Side chains at the interface of a minibinder and a Ferrovibrio DUF3293 protein

The surface we are looking at combines a helical stretch rich in polar and positively charged side chains, strands bearing hydrophobic ones, and neighbouring loops. It belongs to our target, a DUF3293 domain-containing protein from Ferrovibrio, and an 80-residue minibinder covers it with its first and third helices. Every structure and binding outcome here is computed rather than measured.

The target sequence is: MRGYRATTYAVTLPAKNHIDCEMLGLRLDENSPQADTFLKTVKAQSITCLNAWNPQSRVLNVTRNMAAHQRLRRDLAGYTALPHLGVPDRSTWRPEPGFAVLDLETEKAMALAQRHGQFGIVRYERGGIAELILTRLALK

The starting binder is: MSKYEEYKEFLKEQYAPFMPLKKIDGMTLEKYKNSEPSKEIIVLLKNIKNPEKILNELIEEGNEKEKKFFKILLEKYKKS

In silico complex, binder last:
């Protein structure tokens, strides 16, 4: 779980209005004025980042990971889900695709993360900081 | 959703990771051409049906930035 602090949790913002960037990057334990501005603009209270890539940190081929990604997309039907990318500080480019979901309830986010073999989620509430919440898979 | 549409949607999402990271890691289209993410996507393209048709549709439908991105993938796929 040390790698979670050495990661930028990138969220692709919908194209509209001239916001300073098309993307925001969350860092654990940091506020994000860009995220606060975006959330206020779209009248949402939170962003939750989760993915289905490489369940249990086991490297799968891209076809299997894509299938898991699409299952998660279907599980998120009814929510506004934006493209998300976990970008480790130490790699040149080894992204894990996922979703940044507006106003996803923490309990549902945790259930989805556990279903997809993930060790944690990252949640940002408007006016707060980005927080890591570990699943039972991570806490053993 | 058919597998064709799922592959197309996933490829469309790959543009999003490329553009949002400009401020974070400075990646450009030139750096992307030889990046590990681009190589992984080429592997996917070799394992799906009708990859060129999907990429041509994304190019036709995309804005100027998306067209540049998917043309890079198409060119790399053709050379692989």
């Amino acid at each position: 779980m040390r790698g979670y602090r050495a990661t930028t949790y990138a969220v692709t913002l919908p194209a509209k209005n001239h916001i300073d960037c098309e993307m925001l990057g969350l860092r654990l334990d940091e506020n994000s004025p860009q995220a606060d501005t975006f959330l206020k603009t779209v009248k949402a209270q939170s962003i939750t980042c989760l993915n289905a890539w490489n369940p249990q940190s086991r490297v799968l081929n891209v076809t299997r990971n894509m299938a898991a990604h699409q299952r998660l997309r279907r599980d998120l039907a009814g929510y506004t889900a934006l493209p998300h990318l976990g970008v480790p500080d130490r790699s040149t480019w080894r992204p894990e695709p996922g979703f940044a979901v507006l106003d996803l309830e923490t309990e549902k986010a945790m259930a989805l993360a556990q279903r997809h073999g993930q060790f944690g989620i990252v949640r940002y509430e408007r006016g707060g900081i980005a927080e890591l919440i570990l699943t039972r898979l991570a806490l053993k | 959703m058919s597998k064709y549409e799922e592959y197309k949607e996933f490829l469309k999402e790959q543009y999003a990771p490329f553009m949002p990271l400009k401020k974070i890691d400075g990646m450009t289209l030139e750096k992307y051409k030889n990046s590990e993410p681009s190589k992984e996507i080429i592997v996917l393209l070799k394992n799906i049906k009708n990859p060129e048709k999907i990429l041509n549709e994304l190019i036709e439908e995309g804005n100027e930035k998306e067209k540049k991105f998917f043309k890079i993938l198409l060119e790399k796929y053709k050379k692989s």

At the outset, binder Phe10 in the first helix rests against target Trp53, Met66 and His69, while nearby binder glutamates pair with target Arg73 and Arg74. The third helix reaches target Val62, Arg94 and Pro95. Each trial makes one substitution in the binder, always on the best design so far.

We begin with Asp25Arg, and following this substitution, predicted binding is enhanced. The aspartate, in the first helix, has no steady partner. Arginine lies against target Val87 and Ser91 and hydrogen-bonds to the backbone of Pro88, Arg90 and Trp93. A long hydrogen-bond donor plausibly suits the exposed carbonyls of a loop. The binder also shifts, bringing its Ala16 and Pro20 onto the target's strands while giving up some other contacts, so the gain may not be wholly local. We carry Arg25 forward.

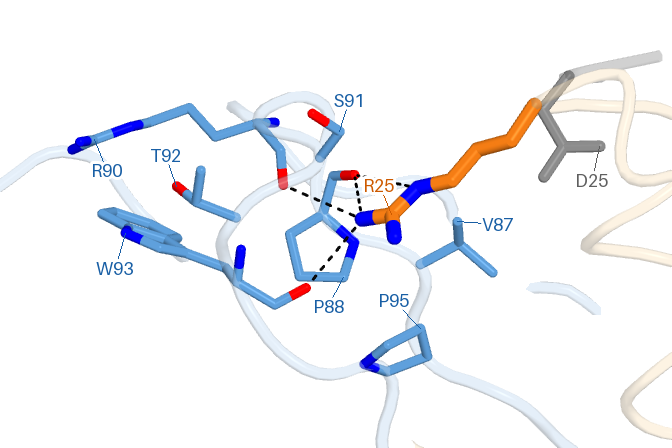
Asp25Arg, with the old side chain in gray, the new one in orange, and target residues including Val87, Pro88, Arg90, Ser91 and Trp93 in blue. The close-ups each come from a single predicted structure, whose polar contacts are dashed; the text follows the consensus of the predictions, so the two can differ.

For the Met19Gln variant, the modelled interface binds about as well as before. Neither side chain at this first-helix position holds a steady contact with the target, so the added polarity seems to matter little. Methionine stays.

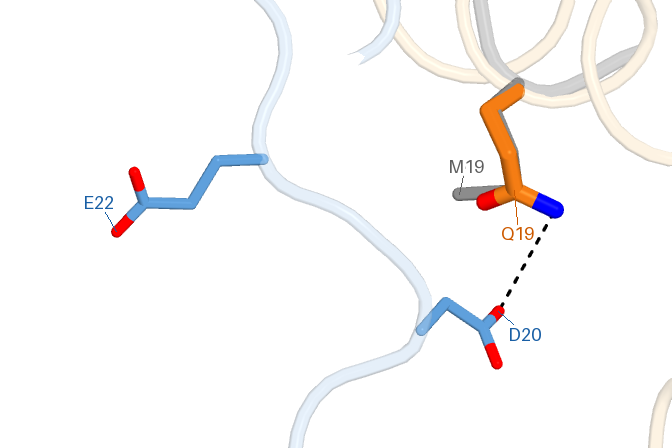
Met19Gln, shown with target Asp20 and Glu22.

With Arg25Val, we'd expect binding to be far weaker than in the best design so far. The variant cannot be placed on the target with confidence, leaving us no new contacts to read. We can only infer that valine, short and without a side-chain donor, cannot replace arginine's hydrogen bonds to the target loop. We keep arginine.

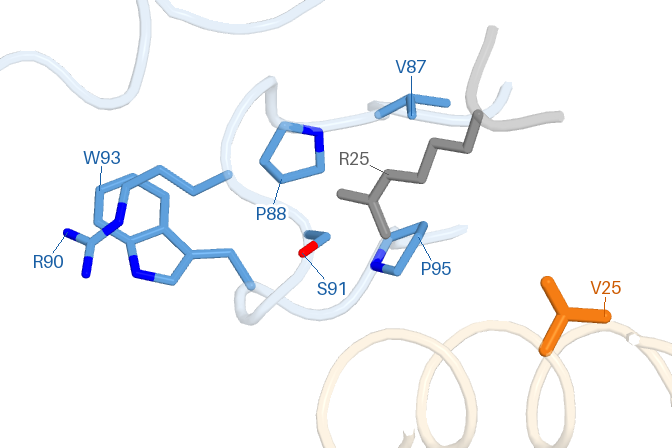
Arg25Val laid onto the earlier design's pose, near target Val87, Pro88, Arg90 and Trp93.

Against the best design so far, Arg25His roughly ties on predicted affinity. Histidine still touches target Val87 and Ser91, adds Asp89, and keeps the hydrogen bond to the Pro88 backbone, though not those to Arg90 and Trp93. This suggests that a side chain able both to pack and to donate a hydrogen bond can serve without arginine's full reach. The tie leaves Arg25 in place.

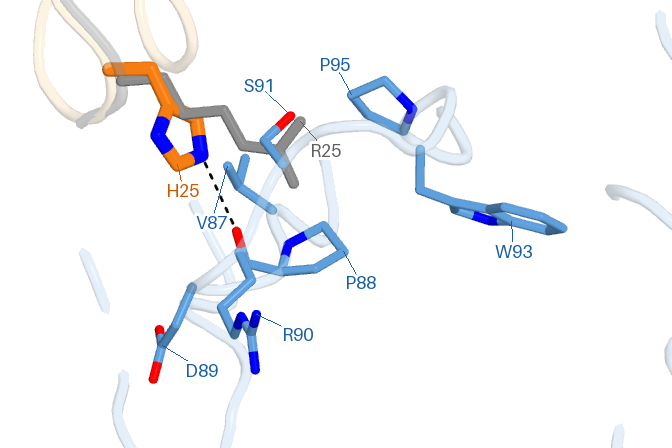
Arg25His among target Val87, Pro88, Asp89 and Ser91.

The Pro37Glu substitution boosts predicted affinity. Proline, in the third helix, only grazes target Arg94, whereas glutamate forms a salt bridge with it. Elsewhere, binder Phe10 gains contact with target Gln70. Pairing a negative charge with that loop arginine is the likely benefit, and Glu37 joins the best design so far.

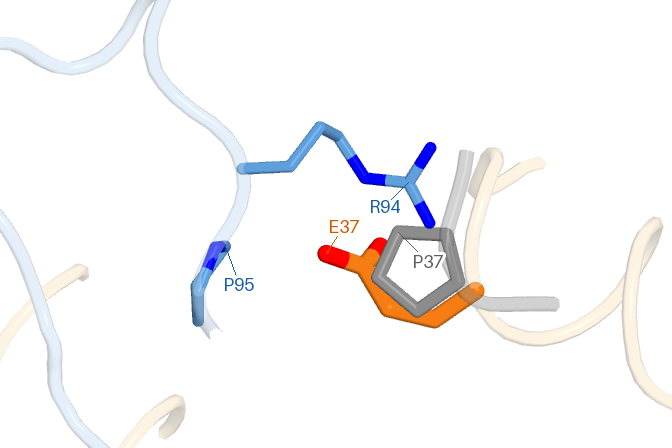
Pro37Glu beside target Arg94 and Pro95.

Following Glu13Asn, computed binding is reduced. This first-helix glutamate hydrogen-bonds to target His69 and makes a salt bridge with Arg73. Asparagine, shorter and neutral, does neither and rests against target Pro83 instead. Binder Glu9 also loses its hydrogen bond to target Gln70, and a new contact between binder Leu44 and target Val62 apparently cannot compensate. Glu13 stays.

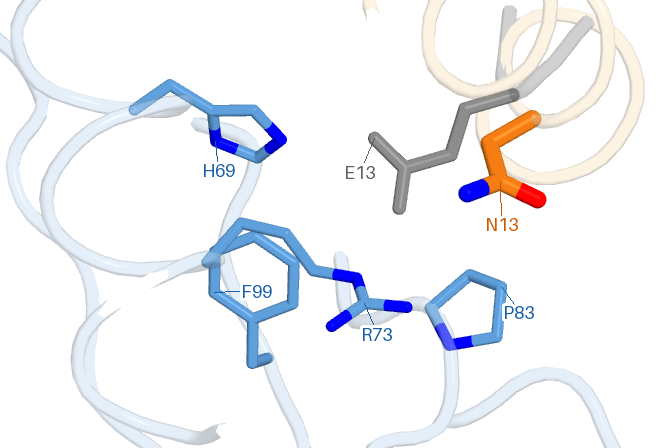
Glu13Asn with target His69, Arg73, Pro83 and Phe99.

For the Glu9Asn variant, the interface is predicted to bind worse. Glu9 sits one helical turn from Glu13, where it lies along target Arg73, pairs with its charge and hydrogen-bonds to Gln70. Asparagine makes no lasting contact. Polarity alone seems insufficient without glutamate's length and charge, so we retain Glu9.

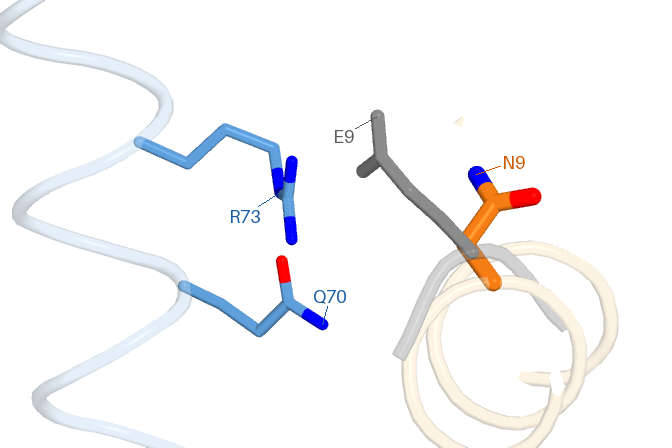
Glu9Asn next to target Gln70 and Arg73.

For Glu6Leu, we'd expect weaker binding than in the best design so far. Glutamate, early in the first helix, forms a salt bridge with target Arg74, while leucine finds no steady partner. Binder Glu9 and Phe10 also lose their hold on target Gln70, and Phe10 parts from target Trp53, although binder Arg25 gains target Pro95. The salt bridge may help seat this end of the helix, and we keep Glu6.

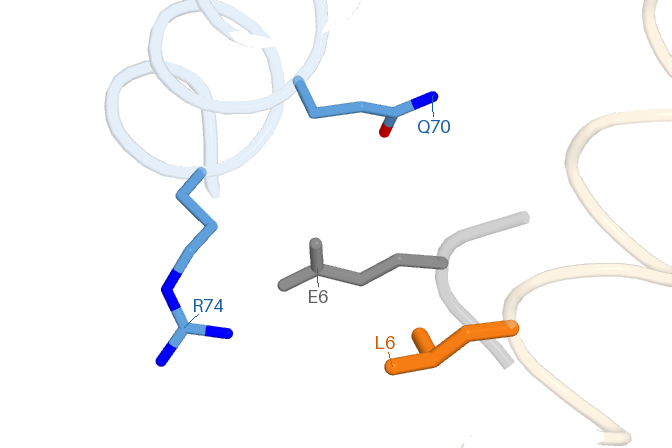
Glu6Leu alongside target Gln70 and Arg74.

Against the best design so far, Glu13Tyr loses heavily on predicted affinity. The ring settles against target Pro83 and Pro97, giving up glutamate's bonds to His69 and Arg73. Binder Glu9 and Phe10 lose contact with target Gln70, and binder Ala16 no longer packs against target Thr12. As with asparagine, new packing appears a poor trade for the charged interaction, and tyrosine's bulk may add to the cost. Glutamate remains.

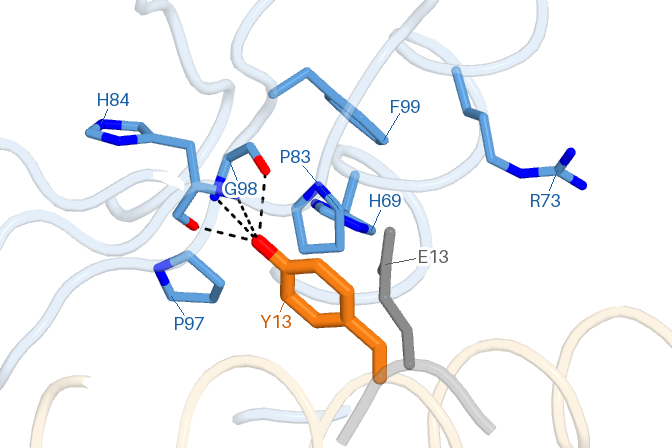
Glu13Tyr among target His69, Arg73, Pro83 and Pro97.

The Asn63Arg substitution leaves predicted affinity about where it was. Asparagine, in a binder loop, has no regular contact with the target. Arginine reaches target Asn17, touching it and hydrogen-bonding to its backbone. An added contact need not bring a gain, perhaps because holding a flexible side chain still has its own cost. We stay with Asn63.

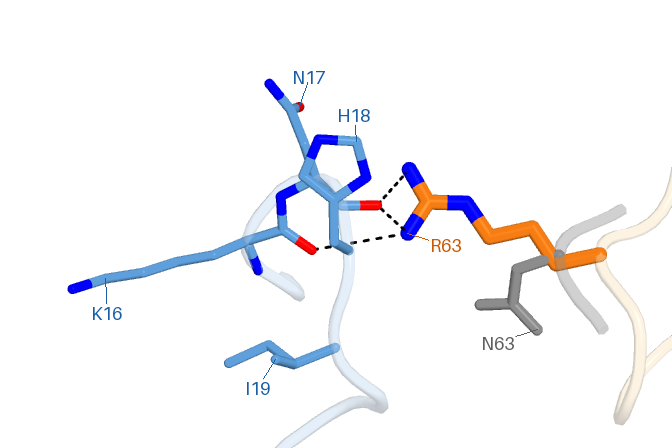
Asn63Arg near target Lys16, Asn17, His18 and Ile19.

Following Val43Tyr, modelled binding is reduced. Valine, in the third helix, sits against target Val62, whereas the larger tyrosine only brushes Val62 and Thr63. The ring seems to fit this spot on the target helix poorly, despite added packing elsewhere by binder Arg25 and Glu37. Valine is kept.

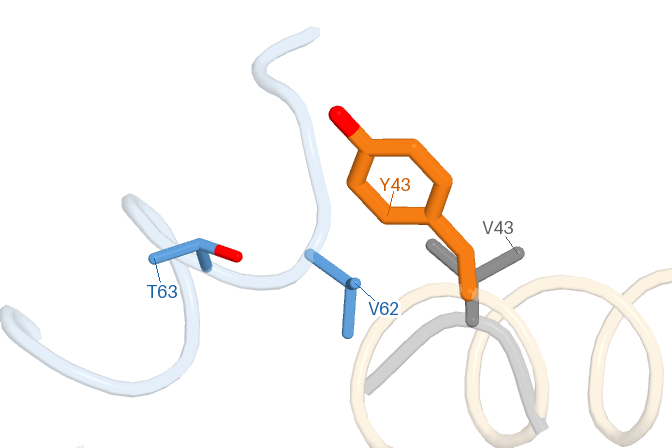
Val43Tyr beside target Val62 and Thr63.

For the Arg25Pro variant, the computed interface binds worse. Proline cannot donate hydrogen bonds and keeps none of arginine's contacts with the target loop. The binder shifts, so that its Met1 meets target Arg73 and its Met27 meets target Trp93, while its Glu9 lets go of target Gln70 and Arg73. The lost loop contacts probably matter, and proline may also distort the helix. Arg25 remains.

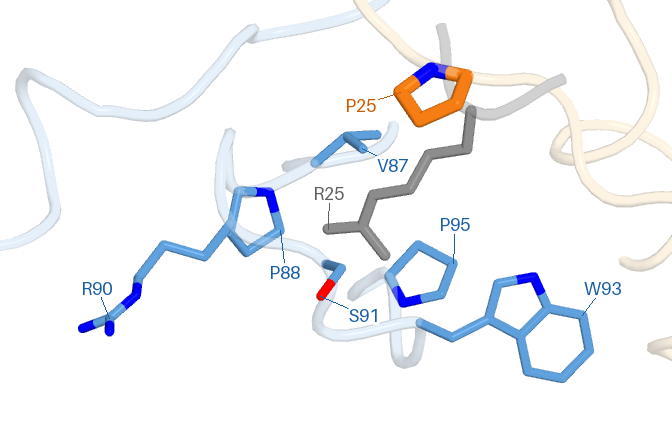
Arg25Pro with target Val87, Pro88, Arg90, Ser91 and Trp93.

With Leu21Ile, we'd expect far weaker binding than in the best design so far. Both side chains reach from the first helix to target Leu85 and Pro95, so the local contacts do not explain the drop. Farther off, binder Glu9 and Phe10 lose target Gln70, and binder Val43 loses target Val62. Isoleucine branches closer to the backbone and might alter how the helix sits, but that is conjecture. We keep leucine.

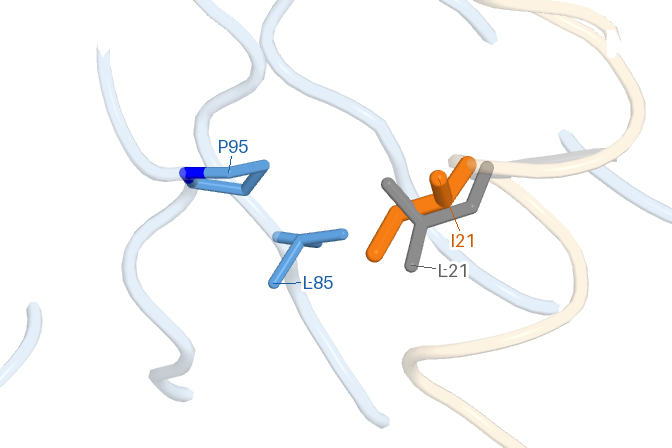
Leu21Ile next to target Leu85 and Pro95.

Against the best design so far, Glu37Ala loses by a wide margin on predicted affinity. The salt bridge to target Arg94 disappears, and alanine puts nothing in its place. Hydrogen bonds from binder Glu9 to target Gln70 and from binder Arg25 to target Trp93 go too. This suggests that the earlier gain here comes from glutamate itself more than from removing proline. Glu37 stays.

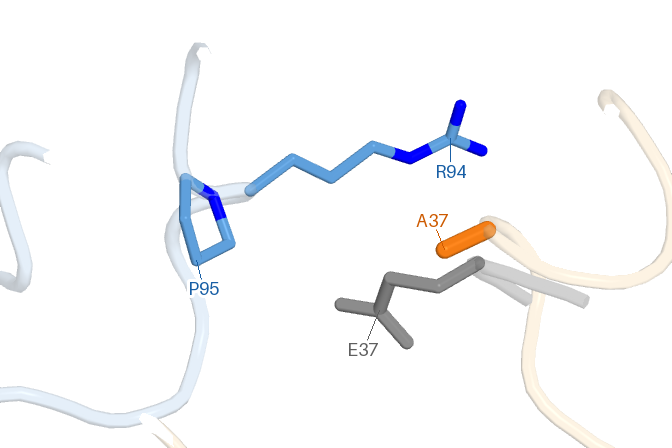
Glu37Ala alongside target Arg94 and Pro95.

The Pro20Ile substitution greatly boosts predicted affinity. Both residues lie in the first helix against target Ala10, Met23 and Leu85, a hydrophobic patch on the strands. Nearby, binder Leu21 trades target Pro95 for Val87, and binder Ala16 loses its backbone hydrogen bond to target Thr12. The list of partners alone does not explain so large a gain. Isoleucine may cover the patch more fully, and it restores the backbone amide hydrogen that helices use. We carry Ile20 forward.

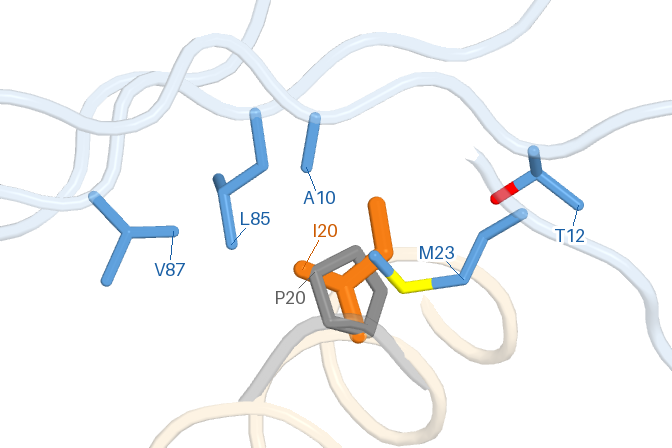
Pro20Ile among target Ala10, Thr12, Met23, Leu85 and Val87.

Following Val43Glu, predicted binding is essentially unaltered. Glutamate rests against target Val62 as valine does, presumably through the nonpolar part of its side chain. Taken with tyrosine, this suggests that fit matters more than charge here. Val43 stays.

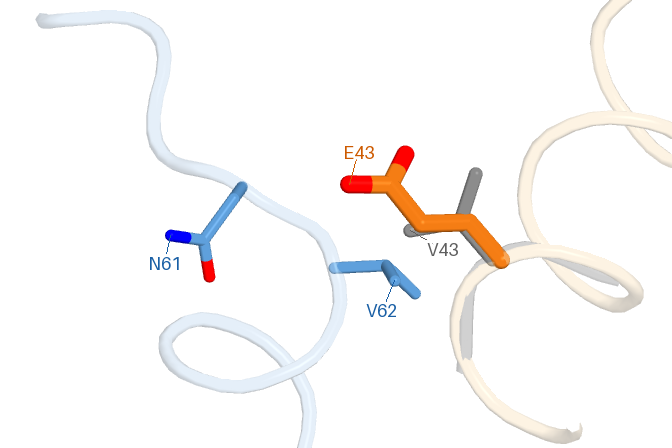
Val43Glu near target Asn61 and Val62.

For the Glu6Thr variant, the interface is predicted to bind far worse. No reliable bound arrangement emerges, so we cannot say what threonine touches. Like leucine, it lacks the charge to pair with target Arg74, and its lower preference for helices may deepen the loss. We retain glutamate.

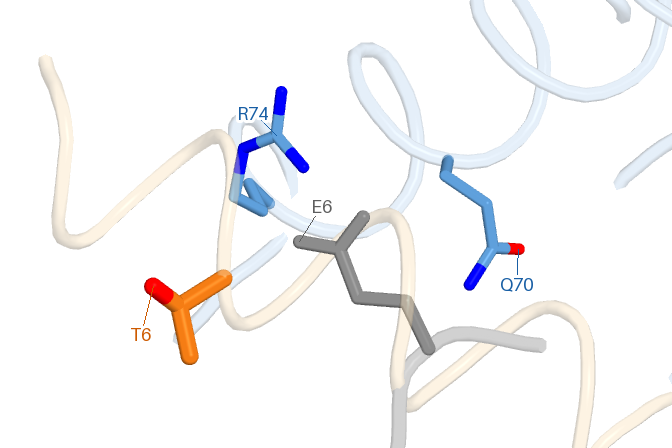
Glu6Thr superimposed on the earlier design's pose, with target Gln70 and Arg74.

For Ala16His, we'd expect much weaker binding than in the best design so far. Alanine's methyl group, on the first helix, lies against target Pro83. With histidine, the binder's placement becomes uncertain. A lack of room for the ring is a reasonable guess, though we have no dependable contacts to confirm it. Alanine stays.

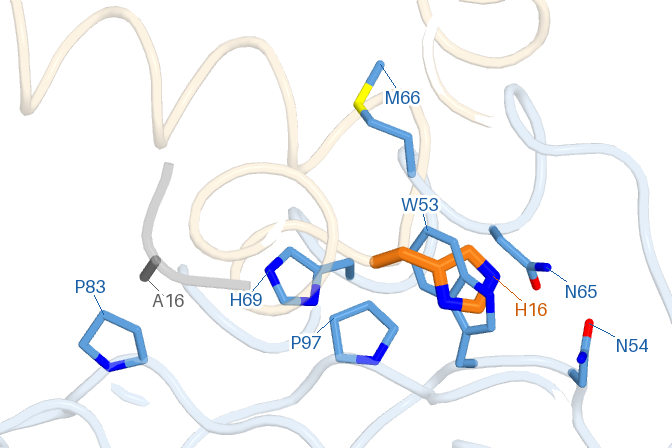
Ala16His laid onto the earlier design's pose, near target Trp53, Met66, His69, Pro83 and Pro97.

The best design overall therefore carries Asp25Arg, Pro37Glu and Pro20Ile. It is predicted to bind far better than the starting binder, and its interface is modelled with confidence.

Its sequence is: MSKYEEYKEFLKEQYAPFMILKKIRGMTLEKYKNSEESKEIIVLLKNIKNPEKILNELIEEGNEKEKKFFKILLEKYKKS

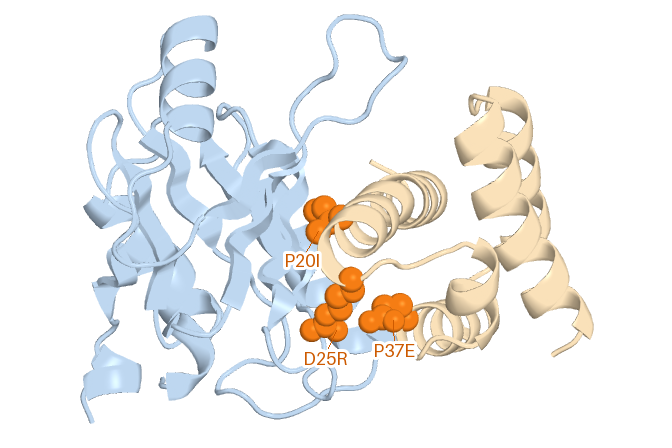
The whole final complex, with the target in pale blue, the binder in pale orange, and the side chains that differ from the start as orange spheres.

So what does this target want from a binder? Along its helical stretch, the predictions favor glutamates at binder positions 6, 9 and 13, facing target Arg74, Gln70, Arg73 and His69. Binder Tyr7, Phe10 and Leu44 supply nearby packing, though no trial varies them. Over the strands, the predictions favor isoleucine at binder position 20, leucine at 21 and a small alanine at 16. At the loops, they favor arginine or histidine at binder position 25, to hydrogen-bond with the backbone around target Pro88, and glutamate at 37, which joins binder Glu40 in pairing with target Arg94.

Binder positions 19 and 63 tolerate the substitutions tried, and 43 accepts valine or glutamate. The predictions argue against neutral replacements for the glutamates at 6, 9, 13 and 37, rings at 13, 16 or 43, isoleucine at 21, proline at 20, and aspartate, valine or proline at 25.